An arginine juts from a strand of the target, a NifU family protein from Bacillota, amid a site rich in acidic side chains and hydrophobic patches. A 94-residue minibinder met this surface with its first and fourth helices. Every structure here was predicted, and every effect reflects a model's rating of the interface, not a measurement.

Target: MDELNESTIKLIKETLDKIRPFIQRDGGDVVFDSYEDGVVYVEVLGACVGCGLIENTLYDGVETILMEEVPGIIAVRLKEDKEKMKAELQKIKKENEKNQDK

Starting binder: NELERQIDNFVLFFLVELEEAKKGGGDVDRFENQLIAFLSDFARLLKDGKFEEVEEELEEFEDLVEEYDSSFLRRRLRRAKRFLKFIRKAASSQ

This is the structural model for those sequences.
Amino acid sequence: MDELNESTIKLIKETLDKIRPFIQRDGGDVVFDSYEDGVVYVEVLGACVGCGLIENTLYDGVETILMEEVPGIIAVRLKEDKEKMKAELQKIKKENEKNQDK
Amino acid sequence: NELERQIDNFVLFFLVELEEAKKGGGDVDRFENQLIAFLSDFARLLKDGKFEEVEEELEEFEDLVEEYDSSFLRRRLRRAKRFLKFIRKAASSQ
Repeated sequence: MDELNESTIKLIKETLDKIRPFIQRDGGDVVFDSYEDGVVYVEVLGACVGCGLIENTLYDGVETILMEEVPGIIAVRLKEDKEKMKAELQKIKKENEKNQDK
Repeated sequence: NELERQIDNFVLFFLVELEEAKKGGGDVDRFENQLIAFLSDFARLLKDGKFEEVEEELEEFEDLVEEYDSSFLRRRLRRAKRFLKFIRKAASSQ
């Protein structure tokens, strides 16, 4: 279990390193934060902040490449969204557990 | 098992993002029920290994994408197709 996560995280970081030169050309960067429940959380740095085109192509491009190269990835999200996503996930899990008792 | 857990995680995260879109004022209410029905069938069929039937469900999802022309739907369709490819390969034990 933990060994699979370590292997997956290594491949995520290697894959991100291949993408970073294209992002760095525009004055930005993408940094791995964590991998949880199939979701990769990243940090976006630099002058890319507020660039609407990059937000769409970043998610589409980074997510597409990661899902193609790394087995088991279901989504890519920003690190700053992580706590909100986890809280909502816990809420939904509690609701599902109640329904299973029916 | 691990594949069922990964399928459950896919569905749960999809629902999280649907709720996020609802709170953000996105016009997702129009197709929400159809998406929930899709997710239920998608998960069941994936767990049962009925991958051809999963592809049929994805065709219905494509119809939603065409009907509503939503970037939310388009991105989730792409994810669902790639996830099917992953589960299919993992189930064949390569």

Mutations were always in the binder, and the residues they touched belong to the target.

## Round 1: Asn9 and Arg79

Asn9 to Tyr came with Arg79 to Glu. Asn9 had rested against Asp37, while Arg79 lay along Met67 and Ala75 and formed a salt bridge with Glu63. The variant ranked far lower than the start and could not be placed reliably on the target. Repulsion between Glu79 and the target's Glu63 is a plausible cause, though the tyrosine may have contributed.

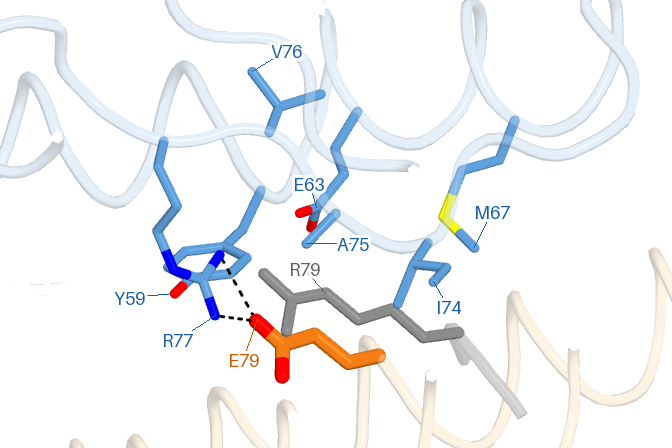
Arg79 to Glu, with the old side chain gray, the new one orange, and target residues including Glu63 and Met67 blue. The close-ups each come from a single predicted structure, whose polar contacts are dashed; the text counts only contacts that most of the models share.

## Round 2: Leu12

Leu12 to Pro replaced a helix 1 residue that touched Leu89 and Lys93. It was predicted to impair binding. Proline contacted Ile92 instead, and the binder's Lys23 lost its salt bridge to Glu88. Lacking a backbone amide hydrogen, proline probably disturbed the helix.

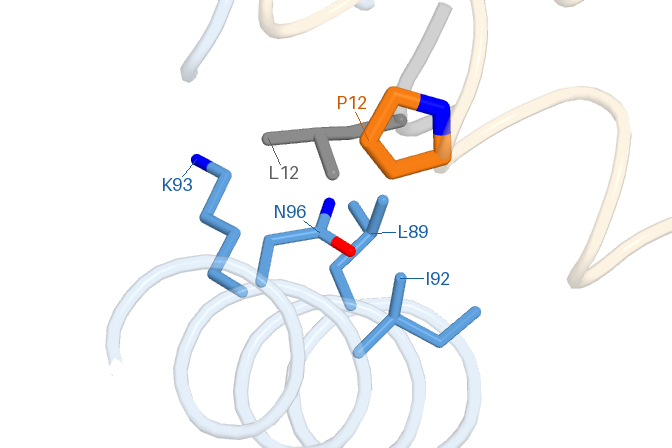
Leu12 to Pro beside target Leu89, Ile92 and Lys93.

## Round 3: Phe86

Phe86 to Tyr added a hydroxyl to a helix 4 ring lying on the loop residues Pro71 and Gly72. The ranking hardly moved, and the mutation was not kept. Tyrosine covered the same residues, suggesting that either ring suited this loop.

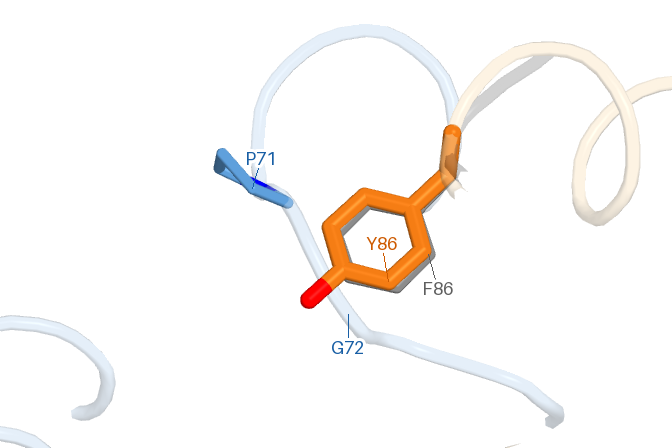
Phe86 to Tyr beside target Pro71 and Gly72.

## Round 4: Phe10

Phe10 to Met altered a helix 1 contact with Ile74. The result was expected to be a weaker binder. Methionine still reached Ile74, so the contacts offer no clear explanation; perhaps a flexible chain covered it less well than a rigid ring.

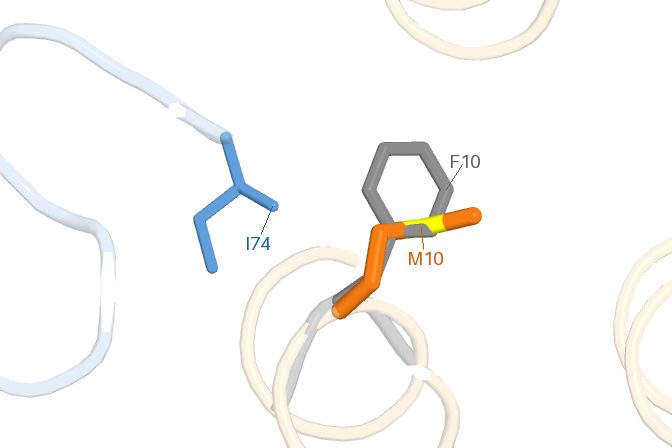
Phe10 to Met beside target Ile74.

## Round 5: Arg75 and Arg78

Helix 4 received Arg75 to Asp and Arg78 to Tyr. Arg75 had only grazed the area around Asp60, with which Arg78 formed a salt bridge. The pair was computed to be unfavorable. Asp75 found no stable partner, Tyr78 merely brushed Met67, and the binder's Glu20 lost its bridge to Arg77. Removing positive charge opposite an acidic helix likely hurt.

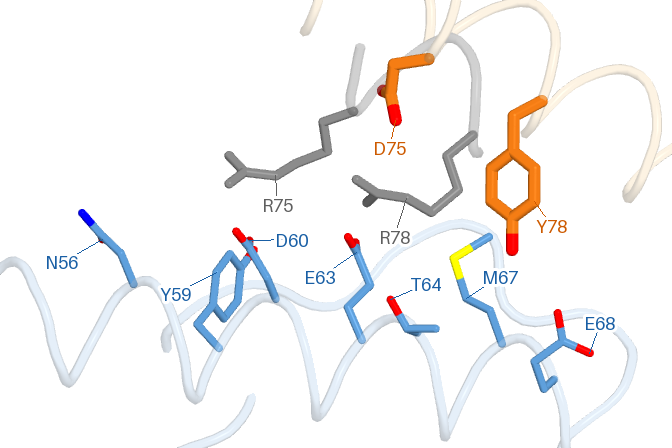
Arg75 to Asp and Arg78 to Tyr near target Asp60, Glu63 and Met67.

## Round 6: Glu19 and Arg79

Glu19 to Asn removed a negative charge beside Glu88, and Arg79 to Ile replaced the partner of Glu63. This design ranked far lower. Asn19 made only glancing contact, while Ile79 settled against Met67 and Ile74. Losing the arginine may have outweighed any relief from repulsion, even though the binder's Arg75 took over the bridge to Glu63.

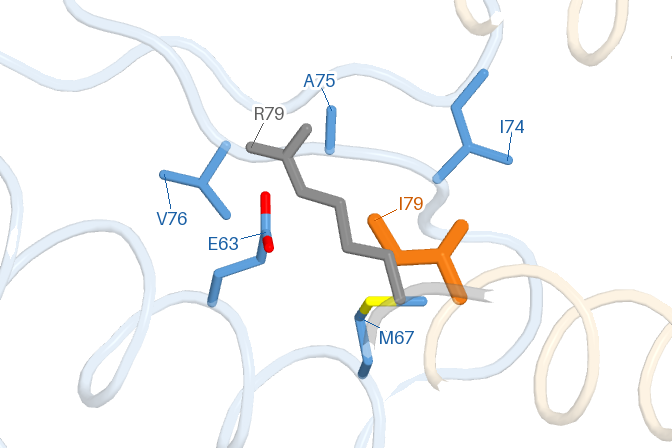
Arg79 to Ile near target Glu63, Met67 and Ile74.

## Round 7: Glu2 and Arg75

Glu2 to Arg and Arg75 to Lys changed residues that had skimmed Met1 and the Asp60 area, respectively. Predicted binding was essentially unchanged, leaving the start as the best design so far. Arg2 scarcely reached Leu4, and Lys75 gained a salt bridge with Asp60, a reminder that an added contact need not lift a design.

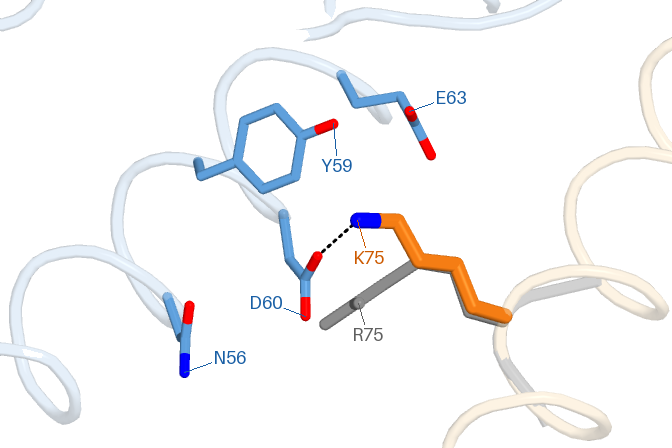
Arg75 to Lys near target Asn56, Tyr59 and Asp60.

## Round 8: Leu15 and Glu19

In helix 1, Leu15 to Thr accompanied Glu19 to Arg. Leu15 had leaned on Ile92, and Glu19 sat against the similarly charged Glu88. The pair was predicted to improve binding and became the best design so far.

Thr15 still touched Ile92. Arg19 lay against it too and formed salt bridges with Glu88 and Glu95, while the binder's Arg75 gained links to Glu55 and Asn56. Turning repulsion into attraction is the likeliest explanation, although neither mutation was tested alone.

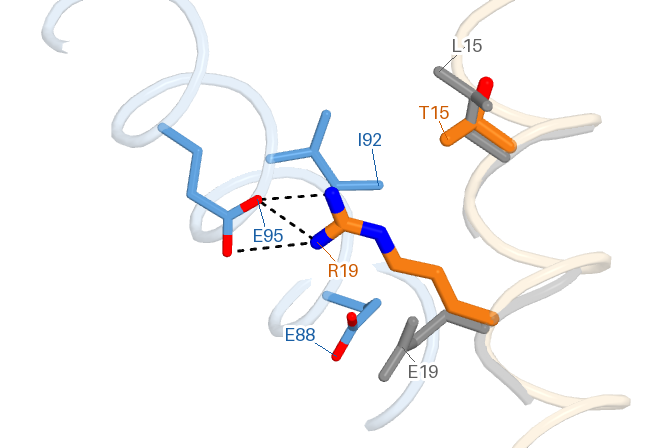
Leu15 to Thr and Glu19 to Arg beside target Glu88, Ile92 and Glu95.

## Round 9: Val16

Val16 to Ala trimmed a side chain nestled among Met85, Glu88, Leu89 and Ile92. It ranked higher and was carried forward with Thr15 and Arg19. Alanine retained only Glu88 and Leu89, but the binder's Phe13 now reached Leu89 and its Glu20 met Lys84. The smaller residue may have let the helices fit together more snugly.

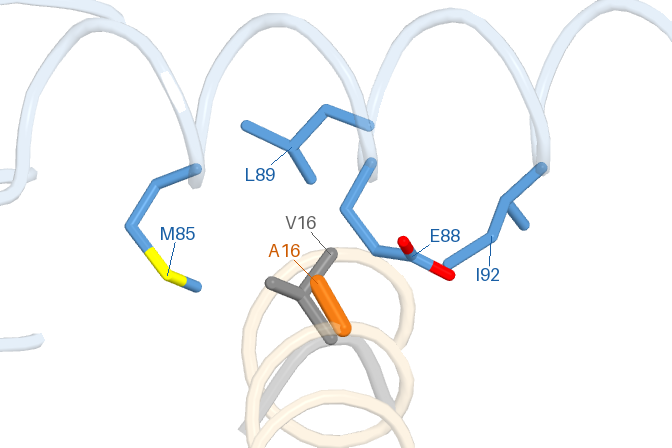
Val16 to Ala among target Met85, Glu88, Leu89 and Ile92.

## Round 10: Lys23 and Lys89

Lys23 to Gln was paired with Lys89 to Arg. Lys23 had bridged to Glu88 while sitting near the positive Lys91; Lys89 had no lasting partner. The variant ranked level with the best design so far and was set aside. Gln23 only grazed Glu88, and Arg89 stayed free. The lost attraction and lost repulsion may have canceled.

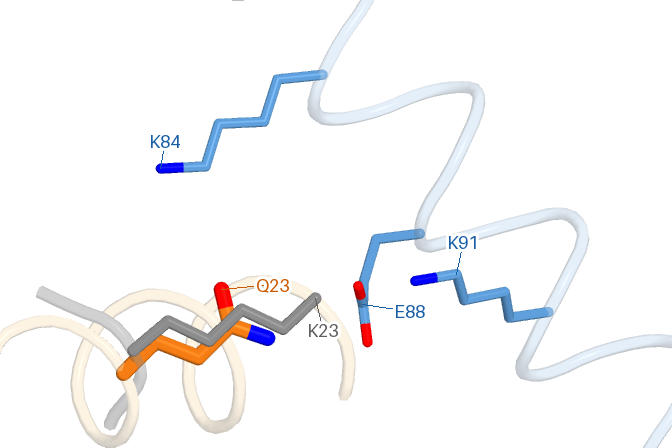
Lys23 to Gln near target Lys84, Glu88 and Lys91.

## Round 11: Arg79 and Phe86

Arg79 to Asn shortened the residue spanning Glu63, Met67 and Ala75, and Phe86 to Tyr changed the ring on Pro71 and Gly72. Together they were computed to be unfavorable. Tyr86 held its loop contacts. Asn79 kept Met67 but lost Ala75 and offered Glu63 a hydrogen bond, probably a poor substitute for a salt bridge.

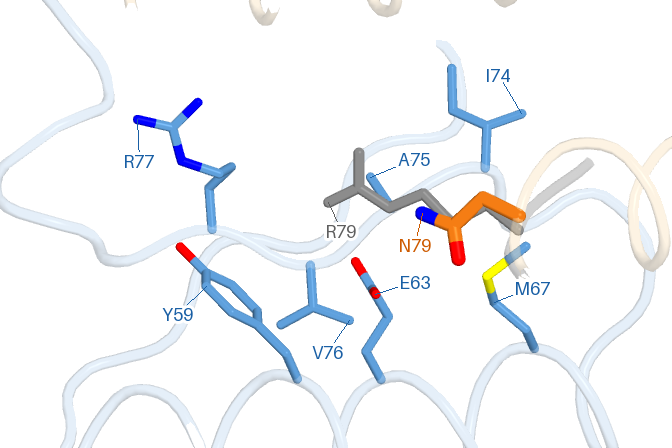
Arg79 to Asn near target Glu63, Met67 and Ala75.

## Round 12: Phe86

Phe86 to Tyr, over Pro71 and Gly72, was next tried alone on the best design so far. It made no appreciable difference to the ranking and was not adopted. Its contacts were unchanged, and the neutral result points to Asn79 as the source of the previous round's decline.

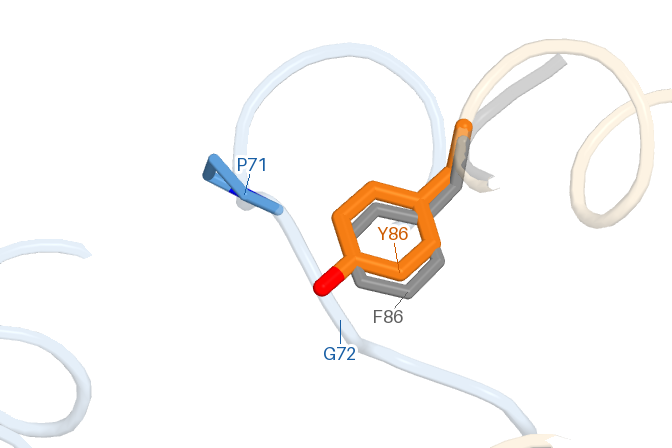
Phe86 to Tyr against target Pro71 and Gly72.

## Round 13: Glu17 and Arg75

Glu17 to His arrived with Arg75 to Lys. Glu17 had formed a salt bridge with Arg77, the target's strand arginine. Arg75 by now bridged to Glu55 and Asp60, hydrogen bonded to Asn56 and lay on Tyr59. The variant was expected to be a much weaker binder, and no dependable arrangement of the complex emerged. Lys75 had been tolerated in round 7, which casts suspicion on His17, but Arg75 had since become more involved, so either could be responsible.

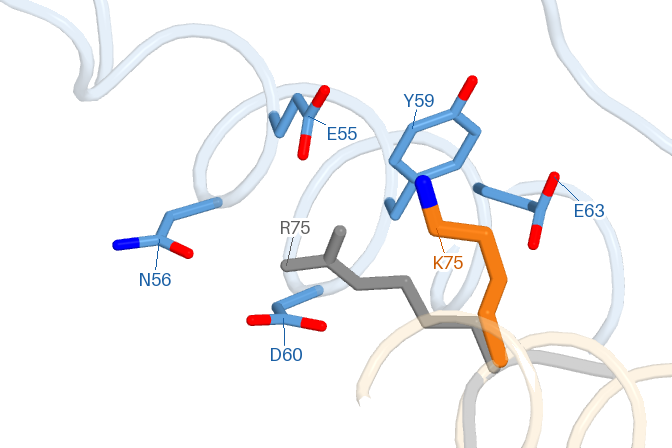
Arg75 to Lys, with the variant overlaid on the earlier design's pose, near target Glu55, Asn56 and Asp60.

## Round 14: Arg75 and Arg79

Arg75 to Ala and Arg79 to Gly replaced the side chains paired with Glu55, Asp60 and Glu63. The ranking fell sharply. Ala75 and Gly79 were left just brushing Tyr59 and Met67, and the binder's Glu20 lost its bridges to Arg77 and Lys84. Lost charge pairing and packing probably both mattered, and glycine may also have loosened the helix.

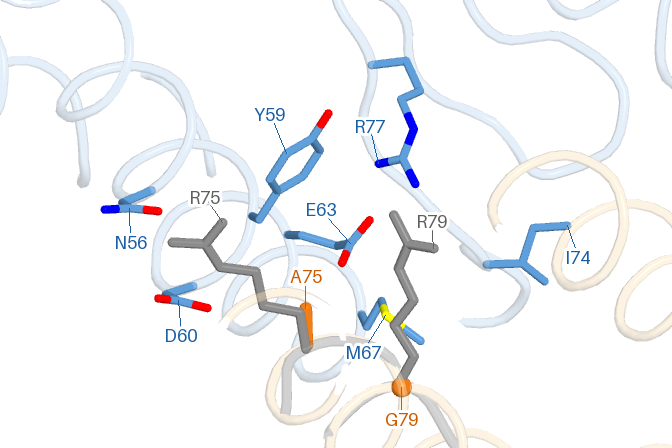
Arg75 to Ala and Arg79 to Gly near target Tyr59, Asp60, Glu63 and Met67.

## Round 15: Arg79 and Phe83

Arg79 to Gln changed the partner of Glu63, while Phe83 to Tyr modified a ring resting on Ile74. The combination was predicted to impair binding severely. Both new residues made only faint contact, and the binder's Phe13 slipped from Leu89. A missing charge and a hydroxyl near hydrophobic surface could each have contributed.

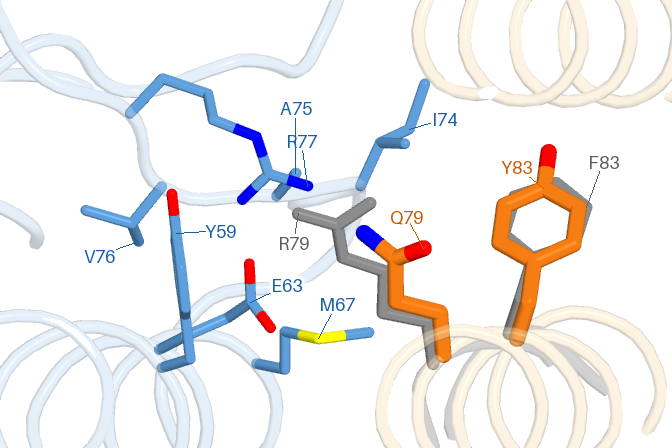
Arg79 to Gln and Phe83 to Tyr near target Glu63, Met67 and Ile74.

## Round 16: Asn9 and Arg79

Asn9 to Glu was combined with Arg79 to Trp. Asn9 had been lightly touching Asp37 and Ile74, and Arg79 still spanned Glu63, Met67 and Ala75. The design ranked lower. Glu9 put negative charge near Asp37. Trp79 touched Ala75 and hydrogen bonded to the backbone of Ile74, which the binder's Phe10 no longer covered. New repulsion, the missing arginine or both may explain the drop.

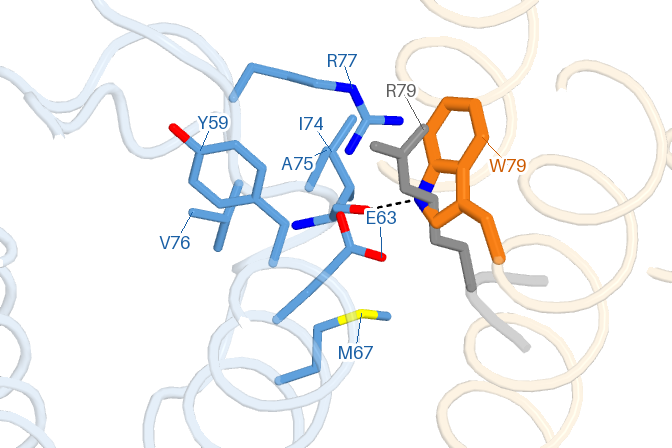
Arg79 to Trp near target Glu63, Ile74 and Ala75.

## What the predictions favor

The best design overall carried Leu15 to Thr, Val16 to Ala and Glu19 to Arg. It ranked higher than the start, with a confidently predicted interface.

Final binder: NELERQIDNFVLFFTAELREAKKGGGDVDRFENQLIAFLSDFARLLKDGKFEEVEEELEEFEDLVEEYDSSFLRRRLRRAKRFLKFIRKAASSQ

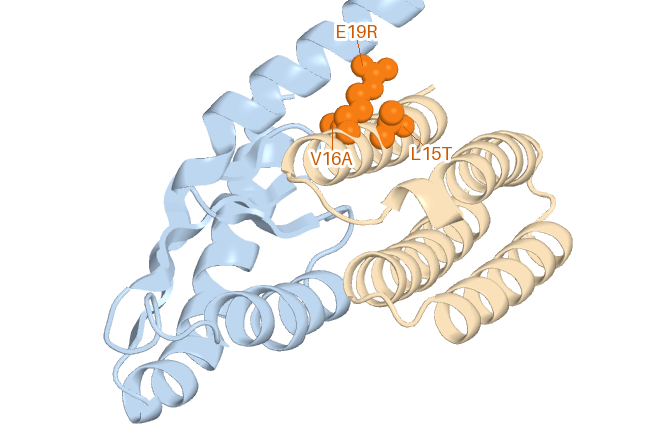
The final complex, with the target pale blue, the binder pale orange, and the changed side chains Thr15, Ala16 and Arg19 as orange spheres.

On binder helix 4, the predictions favor arginines at 75, 78, 79 and 82, facing the target's acidic stretch from Glu55 to Glu68. The case is strongest for Arg79, which combines charge with a long packing surface: every variant lacking it ranked lower, though each carried another mutation. Binder Phe10 and Phe83 cover the target's Ile74, and position 86 accepts Phe or Tyr.

On helix 1, they favor hydrophobic Leu12 and Phe13, a small residue at 16, and Arg19, alongside Thr15, facing the target's Glu88 and Glu95. Glutamates at 17 and 20 complement the target's Arg77. The roles of binder positions 13, 20 and 82 rest on modelled contacts alone. The predictions discourage proline at 12, methionine at 10, and acidic side chains placed against the target's acids at binder positions 9, 19, 75 and 79.